# A minibinder on the strand edge of an MTH1187 family protein

Our starting design is a 63-residue minibinder, and its target is an MTH1187 family thiamine-binding protein from an uncultured Bacteroides species.

Target sequence: MSVIMEFAIFPIDKGEHVSQYVKKVVEMIDTLPCKSQLTPMGTIVECDTMDECLAVISKANAILEQDAERVYCTATFDNKPGKKDQMEHKIKAVRGE

Starting binder: SREERLEELKKLIAEEQKKNGAKPVVEITVSDDGGIYIELELDGLSSETLDKLLKAIAAVVNQ

Predicted complex (target, then binder):
């Protein structure tokens, strides 16, 4: 089973300095065994379970809370039973590959 | 049951809105093939509330 999460998480109270905080989150995600892809609007993560995707949000929030008083997060999840590598499959399907 | 887990999630969301004024947005759609789609919008939740919310969402998905 594979879960694709597309999410964005950032401090609201930091104004124009958001990118340095987002960099910390991306660096944490890069240490995880999950597939990930940074996009202009956020980060796409593919994990084996929903619990793993949700843990990414918890870890990202913990990083940002060290220096921010208010953290904003949006997330979209797609969970298909018995499927793997759905990020690659979805991209290929759109492109006609 | 998933319906019971969804009701518990809705109660948690309502309690958080009452306490803090900001309402977490959680939308869960279940397709006919058993696929699950979730949308979240979370603003200014404490770590404690975030942990409770994520566990409640996992309970809906993992039944």
């Amino acid at each position: 089973m594979s879960v694709i999460m597309e999410f964005a998480i950032f401090p609201i109270d930091k104004g124009e300095h958001v990118s340095q905080y987002v960099k910390k989150v991306v660096e944490m995600i890069d240490t995880l065994p999950c597939k990930s892809q940074l996009t202009p609007m956020g980060t796409i993560v593919e994990c084996d379970t929903m619990d793993e995707c949700l843990a990414v949000i918890s870890k990202a929030n913990a990083i940002l809370e060290q220096d921010a008083e208010r953290v904003y997060c949006t997330a979209t999840f797609d969970n298909k039973p018995g499927k793997k590598d759905q990020m690659e499959h979805k991209i290929k399907a759109v492109r006609g590959e | 049951s998933r319906e019971e887990r969804l009701e518990e999630l809705k109660k948690l969301i309502a309690e958080e809105q009452k306490k803090n004024g900001a309402k977490p947005v959680v939308e869960i759609t279940v397709s006919d093939d058993g696929g699950i789609y979730i949308e979240l919008e979370l603003d200014g939740l404490s770590s404690e509330t975030l942990d409770k919310l994520l566990k409640a969402i996992a309970a809906v998905v993992n039944q």

Nothing here comes from an experiment: the structures and the effects on binding are all computational predictions.

The binder lays its second strand antiparallel to a target strand. Binder I36, I38, L40, L42 and G44 form backbone hydrogen bonds with target N79, F77, A75, C73 and V71, respectively. Binder I38 and L40 also rest against target F77, and binder D43 forms a salt bridge with target R70. Alongside, the binder's second helix meets a target helix, with binder S47 hydrogen bonding to target E65 and binder N62 to target D51.

Substitutions always refer to the binder. We compare each design with the parent sequence, meaning the best one so far.

## The paired strands and their flanks

For L45K+N62K, predicted binding to the target is lower. Binder K45, in the loop after the strand, only grazes target E65, while K62 turns the helix's hydrogen bond with target D51 into a salt bridge. But the binder shifts: its I36 pairs with target F77 instead of N79, and its K23 approaches the similarly charged target R70. These disturbances may outweigh the new bridge.

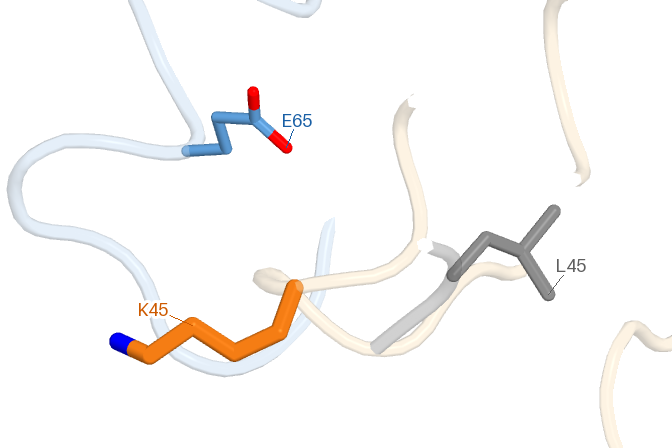
L45K beside target E65, with the old binder laid onto the new pose, the old side chain gray, the new one orange and target residues blue. Throughout, dashed lines are the polar contacts of just the one model drawn; the text counts only contacts that most of the models share.

Once I36G+E39H+L42G+N62D is introduced, the modelled binder binds more loosely. The strand slips by two residues, so binder G36 pairs with target F77 and G42 with target V71. Binder H39 lands on target Y72 and T74, and D62 trades the bond to target D51 for contact with target M50. Flexible glycines plausibly make the original alignment harder to hold.

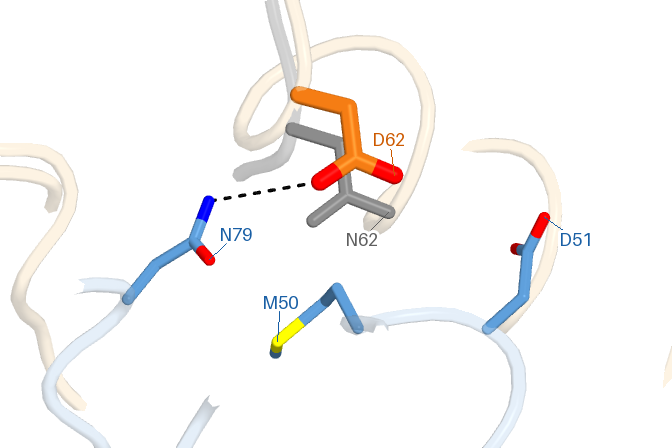
N62D near target M50, D51 and N79, with the old binder laid onto the new pose.

In terms of predicted binding, I36M+E41D+L45I+S47T makes the binder inferior to the parent sequence. Binder M36 reaches target M50 and F77, D41 forms a salt bridge with target R70, T47 keeps the bond to target E65, and I45 makes no lasting contact. Yet the pose moves, and binder I38 and L40 lose their backbone partners, a likely cost.

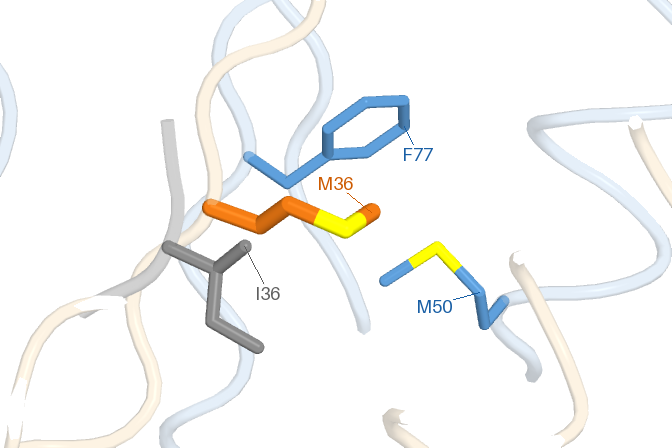
I36M with target M50 and F77, the old binder laid onto the new pose.

Provided I36A+I38V is present, the binder's hold on the target is expected to tighten. Both strand positions keep their backbone bonds, and binder V38 now touches target M50 as well as F77. Smaller side chains may let this end settle against the hydrophobic patch, though we cannot divide the credit. This becomes the parent sequence.

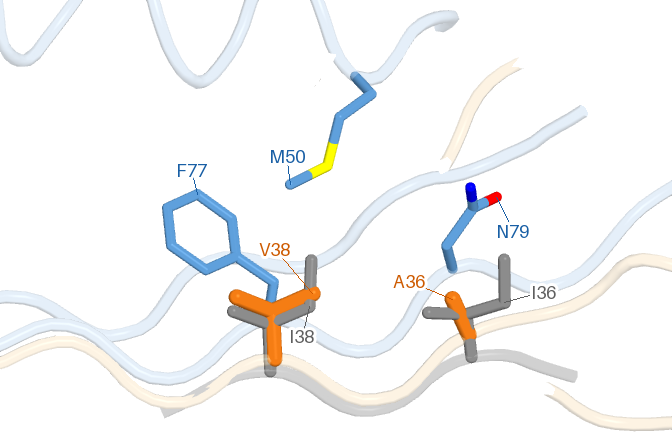
I38V and I36A beside target M50, F77 and N79.

## Around target R70 and Y72

After D43S+S46Y+D51E+A58H, the predicted affinity is much lower. Binder Y46 reaches target E69 and R70, and on the helix, E51 hydrogen bonds to target S58 and N61, and H58 to target D51. However, binder S43 has no charge to pair with target R70. Losing that salt bridge may matter more than all the additions.

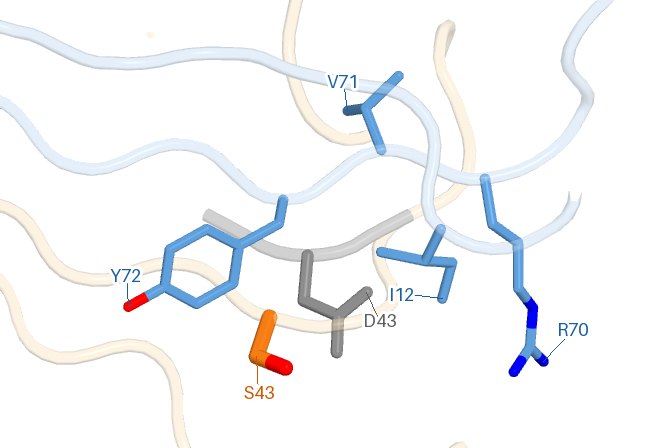
D43S among target I12, R70, V71 and Y72.

For the E41Q+D43N+S46M variant, the modelled interface binds worse. Binder Q41 loses the glutamate's hydrogen bond and close fit to target Y72, N43 offers target R70 only a neutral hydrogen bond, and M46 just brushes target E65. Amides resemble these acids in shape, but apparently that is insufficient here. We keep the parent sequence.

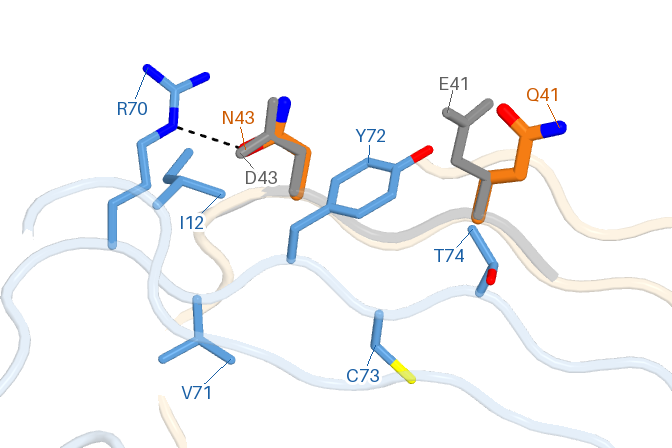
D43N and E41Q with target I12, R70, V71, Y72, C73 and T74.

For A36G+L42T+D43G+G44E, computed binding is far lower. The strand slips again, pairing binder G36 with target F77 and T42 with target V71. Binder G43 cannot bridge to target R70, E44 loses the glycine's backbone bond, and L40 leaves target A75 and F77. Both the alignment and its side-chain support are disrupted, which probably explains the large drop.

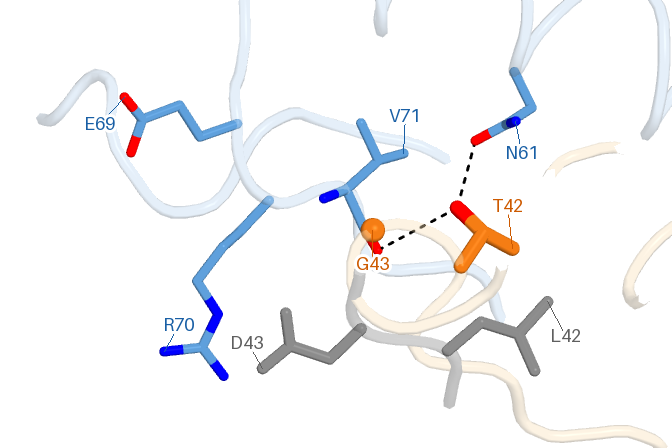
L42T and D43G near target N61, E69, R70 and V71, with the old binder laid onto the new pose.

## The middle of the strand and the adjoining helix

Once E8A+L40I is introduced, the binder is predicted to bind about as before. Position 8, on the first helix, is away from the target. Binder I40 keeps leucine's backbone bond and its contacts with target A75 and F77, as we might expect from a similarly sized hydrophobic residue. The parent sequence stays.

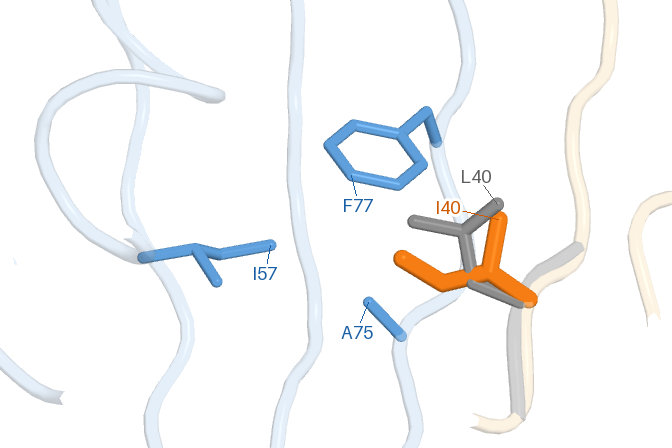
L40I with target I57, A75 and F77.

Y37I+L42N presumably makes the binder bind less well than the parent sequence. Binder I37 only skims target T76, where tyrosine sat firmly. Binder N42 retains the backbone bond to target C73, but L40 loses contact with target F77. Removing a ring and replacing a hydrophobic side chain with a polar one could each loosen the fit.

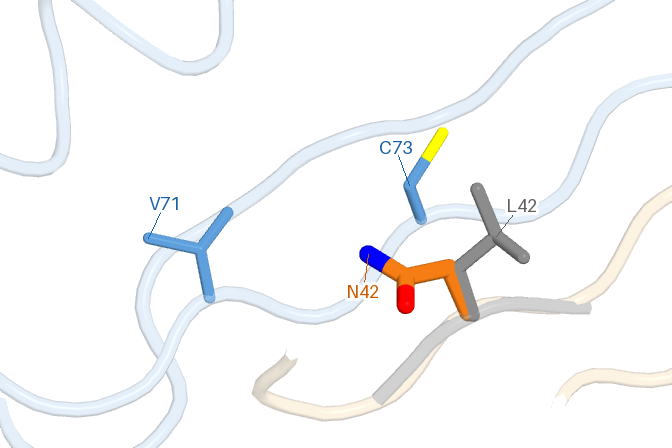
L42N beside target V71 and C73.

With L40F+S46Y+S47Y, the binder's modelled hold loosens greatly. Binder F40 spreads across target C73, A75 and F77, Y46 lies on target E69 and R70, and Y47 rests on target E65 without serine's hydrogen bond to it. Binder D43 loses its salt bridge, and binder L54 leaves target L54. The added rings may crowd out existing interactions.

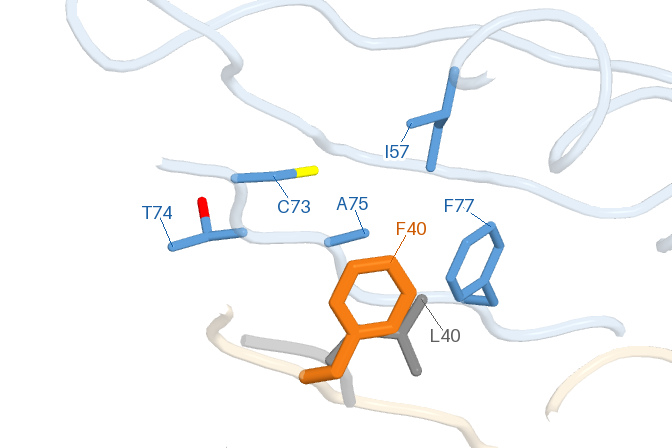
L40F with target I57, C73, T74, A75 and F77.

After D43S+L45H+N62D, the computed affinity is lower. Binder S43 again gives up the bridge to target R70, and H45 finds no stable partner. Binder D62 bonds to the backbone of target M50 and D51, and the helix gains some packing. The missing bridge is a plausible cause, as is placing an acid near target D51.

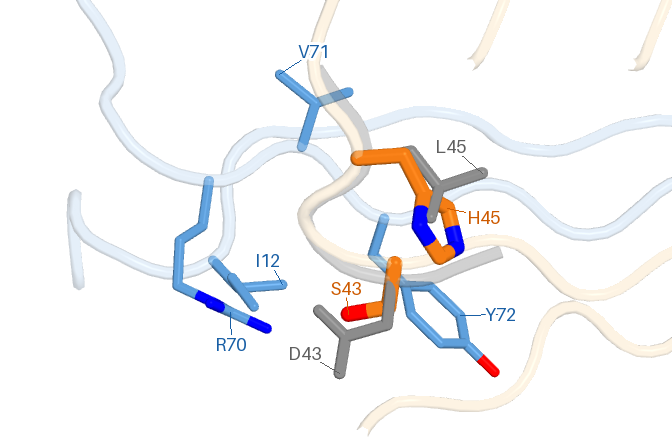
D43S and L45H, with target I12, R70, V71 and Y72.

## Around target M50 and F77

For the A36I+Y37D+V38I+I57F variant, the predicted interface binds far worse. With the isoleucines restored, position 36 loses its bond to target N79 and position 38 its contact with target M50. Binder F57 reaches target L54 and F77 from the helix, while D37 sits near target D78. Crowding and repulsion between these acids may both contribute.

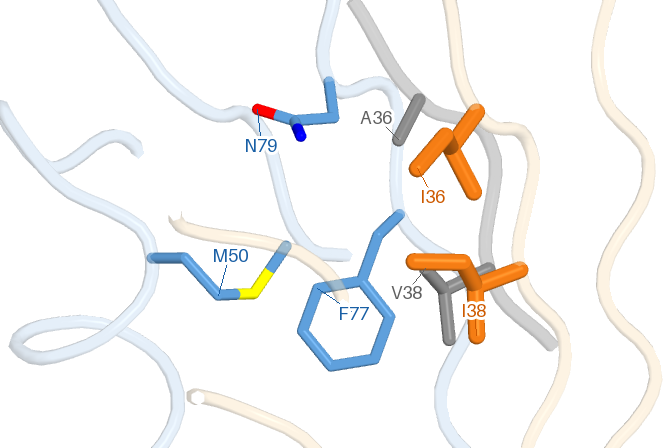
V38I and A36I beside target M50, F77 and N79.

For L40A+D43F, modelled binding is much lower. Binder A40 keeps its backbone bond but is too short to pack against target A75 and F77, and binder V38 loses target M50. Binder F43 still touches target Y72 but cannot form a salt bridge. Backbone pairing seems to need support from the side chains.

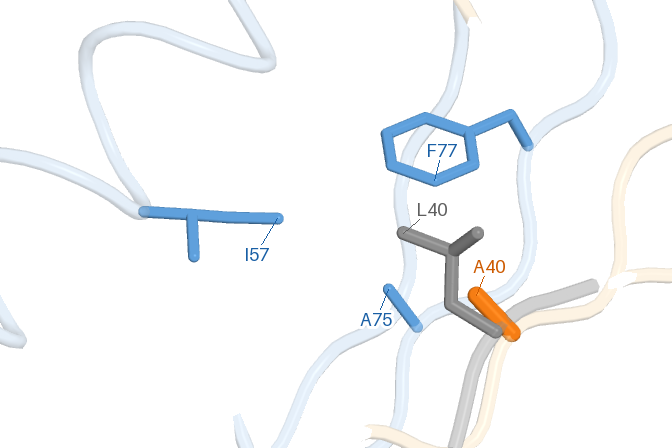
L40A with target I57, A75 and F77.

Once V38A+E39R+L40Q+A58L is introduced, the binder is predicted to bind far more loosely. No reliable placement emerges, so we cannot describe new contacts. In the parent sequence, binder V38 and L40 cover target F77, whereas E39 and A58 hardly engage. Shrinking one hydrophobic anchor and making the other polar is a reasonable suspect.

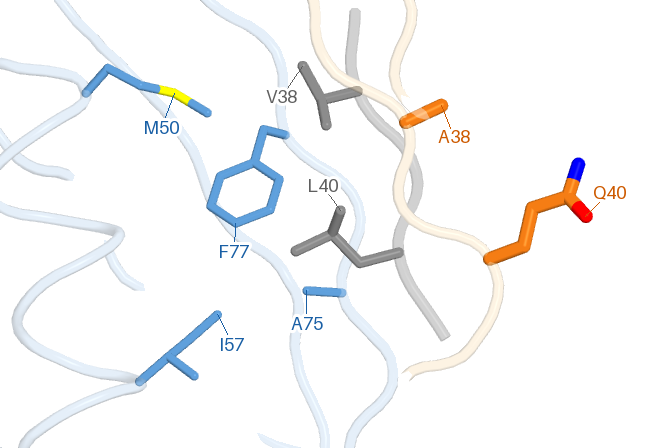
V38A and L40Q near target M50, I57, A75 and F77, with the variant laid onto the earlier design's pose.

In terms of expected binding, A36K+L50A leaves the binder below the parent sequence. Binder K36 preserves the backbone bond to target N79, while A50, on the helix, largely loses leucine's contact with target N61. A few contacts appear elsewhere, but the lost packing or the longer side chain at 36 may cost more.

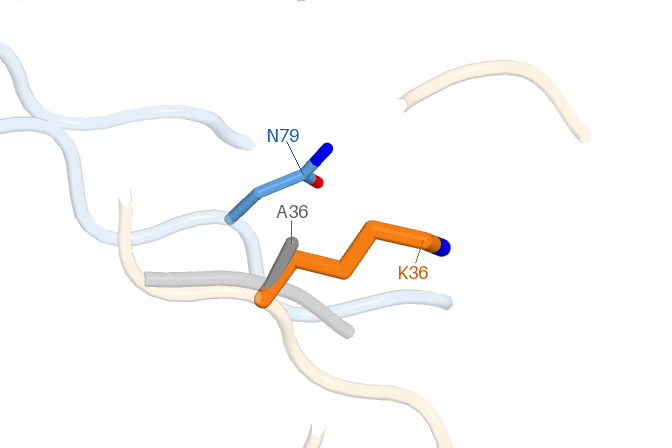
A36K beside target N79.

## The outer helical surfaces and the length of the strand

Provided E16T+K19R+K55D is present, the binder's hold is predicted to tighten. Positions 16 and 19 lie on the first helix and 55 on the second, and none has a lasting target contact before or after. Binder L42 now packs against target C73, but the contacts do not really explain the gain. This design becomes the parent sequence.

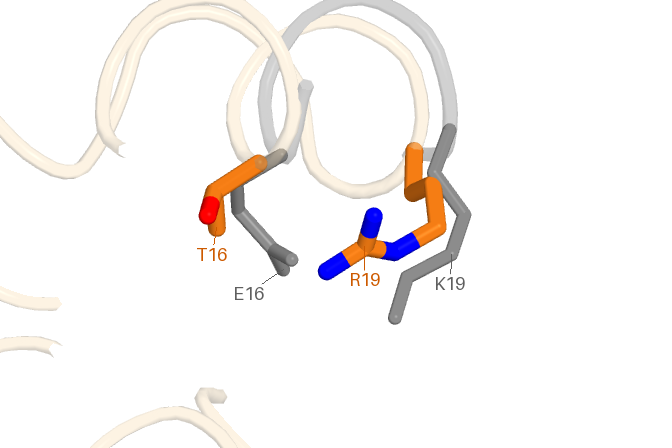
E16T and K19R, with no target residue close enough to be drawn.

After G34N+L40F+L42S+D43N, the predicted affinity is lower. Binder N34, like glycine, only grazes target P81. Binder F40 touches target C73 and A75 but loses F77, S42 gives up packing on target C73, and N43 reduces the salt bridge with target R70 to a hydrogen bond. Any of these losses could contribute.

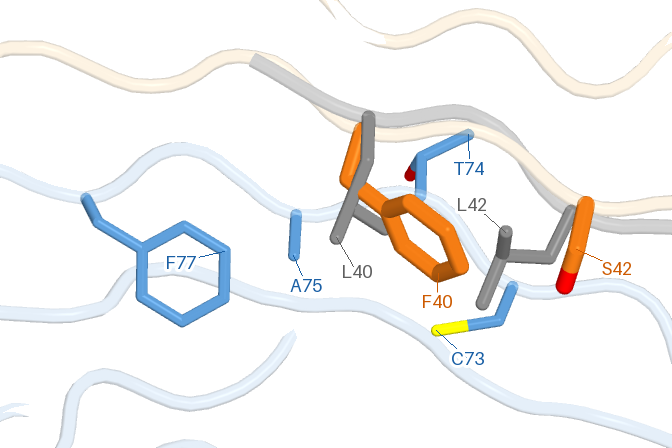
L40F and L42S with target C73, T74, A75 and F77.

For the R5Q+G35S+Y37F+L40I variant, the modelled interface binds better. Binder S35 gains contact with target K80, F37 stays on target T76 while leaving D78, and I40 preserves leucine's contacts. Binder Q5 is away from the interface. Since L40I appeared earlier in a neutral design, the gain may lie with the others, though none is isolated. We carry all four forward.

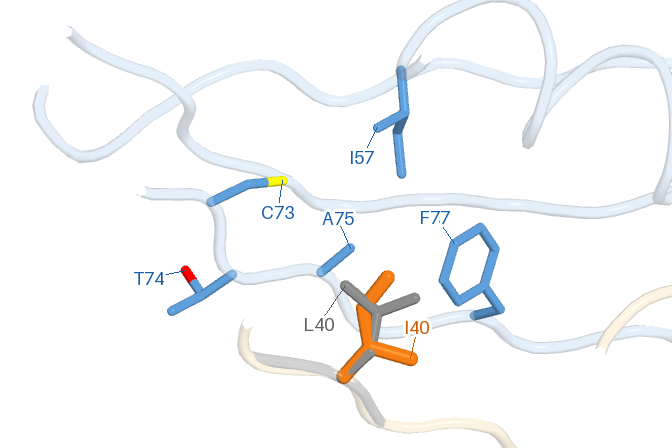
L40I with target I57, C73, T74, A75 and F77.

For A22N+E39Q, computed binding is about steady. Binder N22 sits in a loop away from the target, and Q39 rests on target T76, which glutamate only brushed. That extra contact brings no evident benefit, and the parent sequence stays.

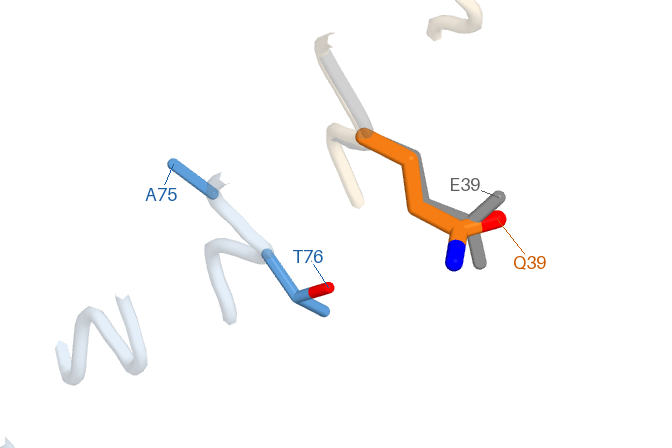
E39Q beside target A75 and T76.

## What this target asks of a binder

The best design carries R5Q+E16T+K19R+G35S+I36A+Y37F+I38V+L40I+K55D. It is predicted to bind far better than the start, with a confidently modelled interface.

Final binder: SREEQLEELKKLIAETQKRNGAKPVVEITVSDDGSAFVEIELDGLSSETLDKLLDAIAAVVNQ

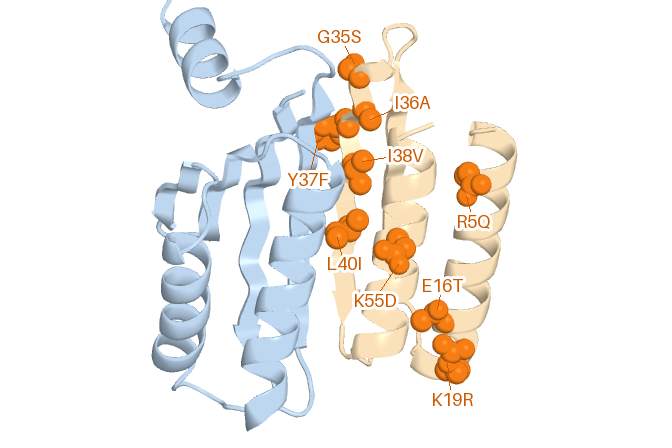
The whole final complex, with the target pale blue, the binder pale orange and side chains that differ from the start as orange spheres.

Most of our lessons come from combined substitutions, so they are inferences. Above all, the predictions favor a strand that stays in register from target V71 to N79. They favor alanine at binder position 36, valine at 38 against target M50 and F77, leucine or isoleucine at 40 against target A75 and F77, and leucine at 42 against target C73. On the strand's other face, they favor an aromatic ring at 37 over target T76, glutamate at 41 for target Y72, and aspartate at 43 for target R70. Every design replacing that aspartate is predicted to bind worse.

Along the binder's helix, the favored design keeps S47, D51 and N62 for hydrogen bonds to target E65, S58 and D51, respectively, with leucines at 50 and 54 for packing. The predictions argue against glycine at 36 or 42, a tiny, polar or aromatic residue at 40, an acid at 37 beside target D78, and bulky rings at 46 and 47. Extra contacts appear to be worth little when they cost the strand alignment, the cover over target F77 or the salt bridge to target R70.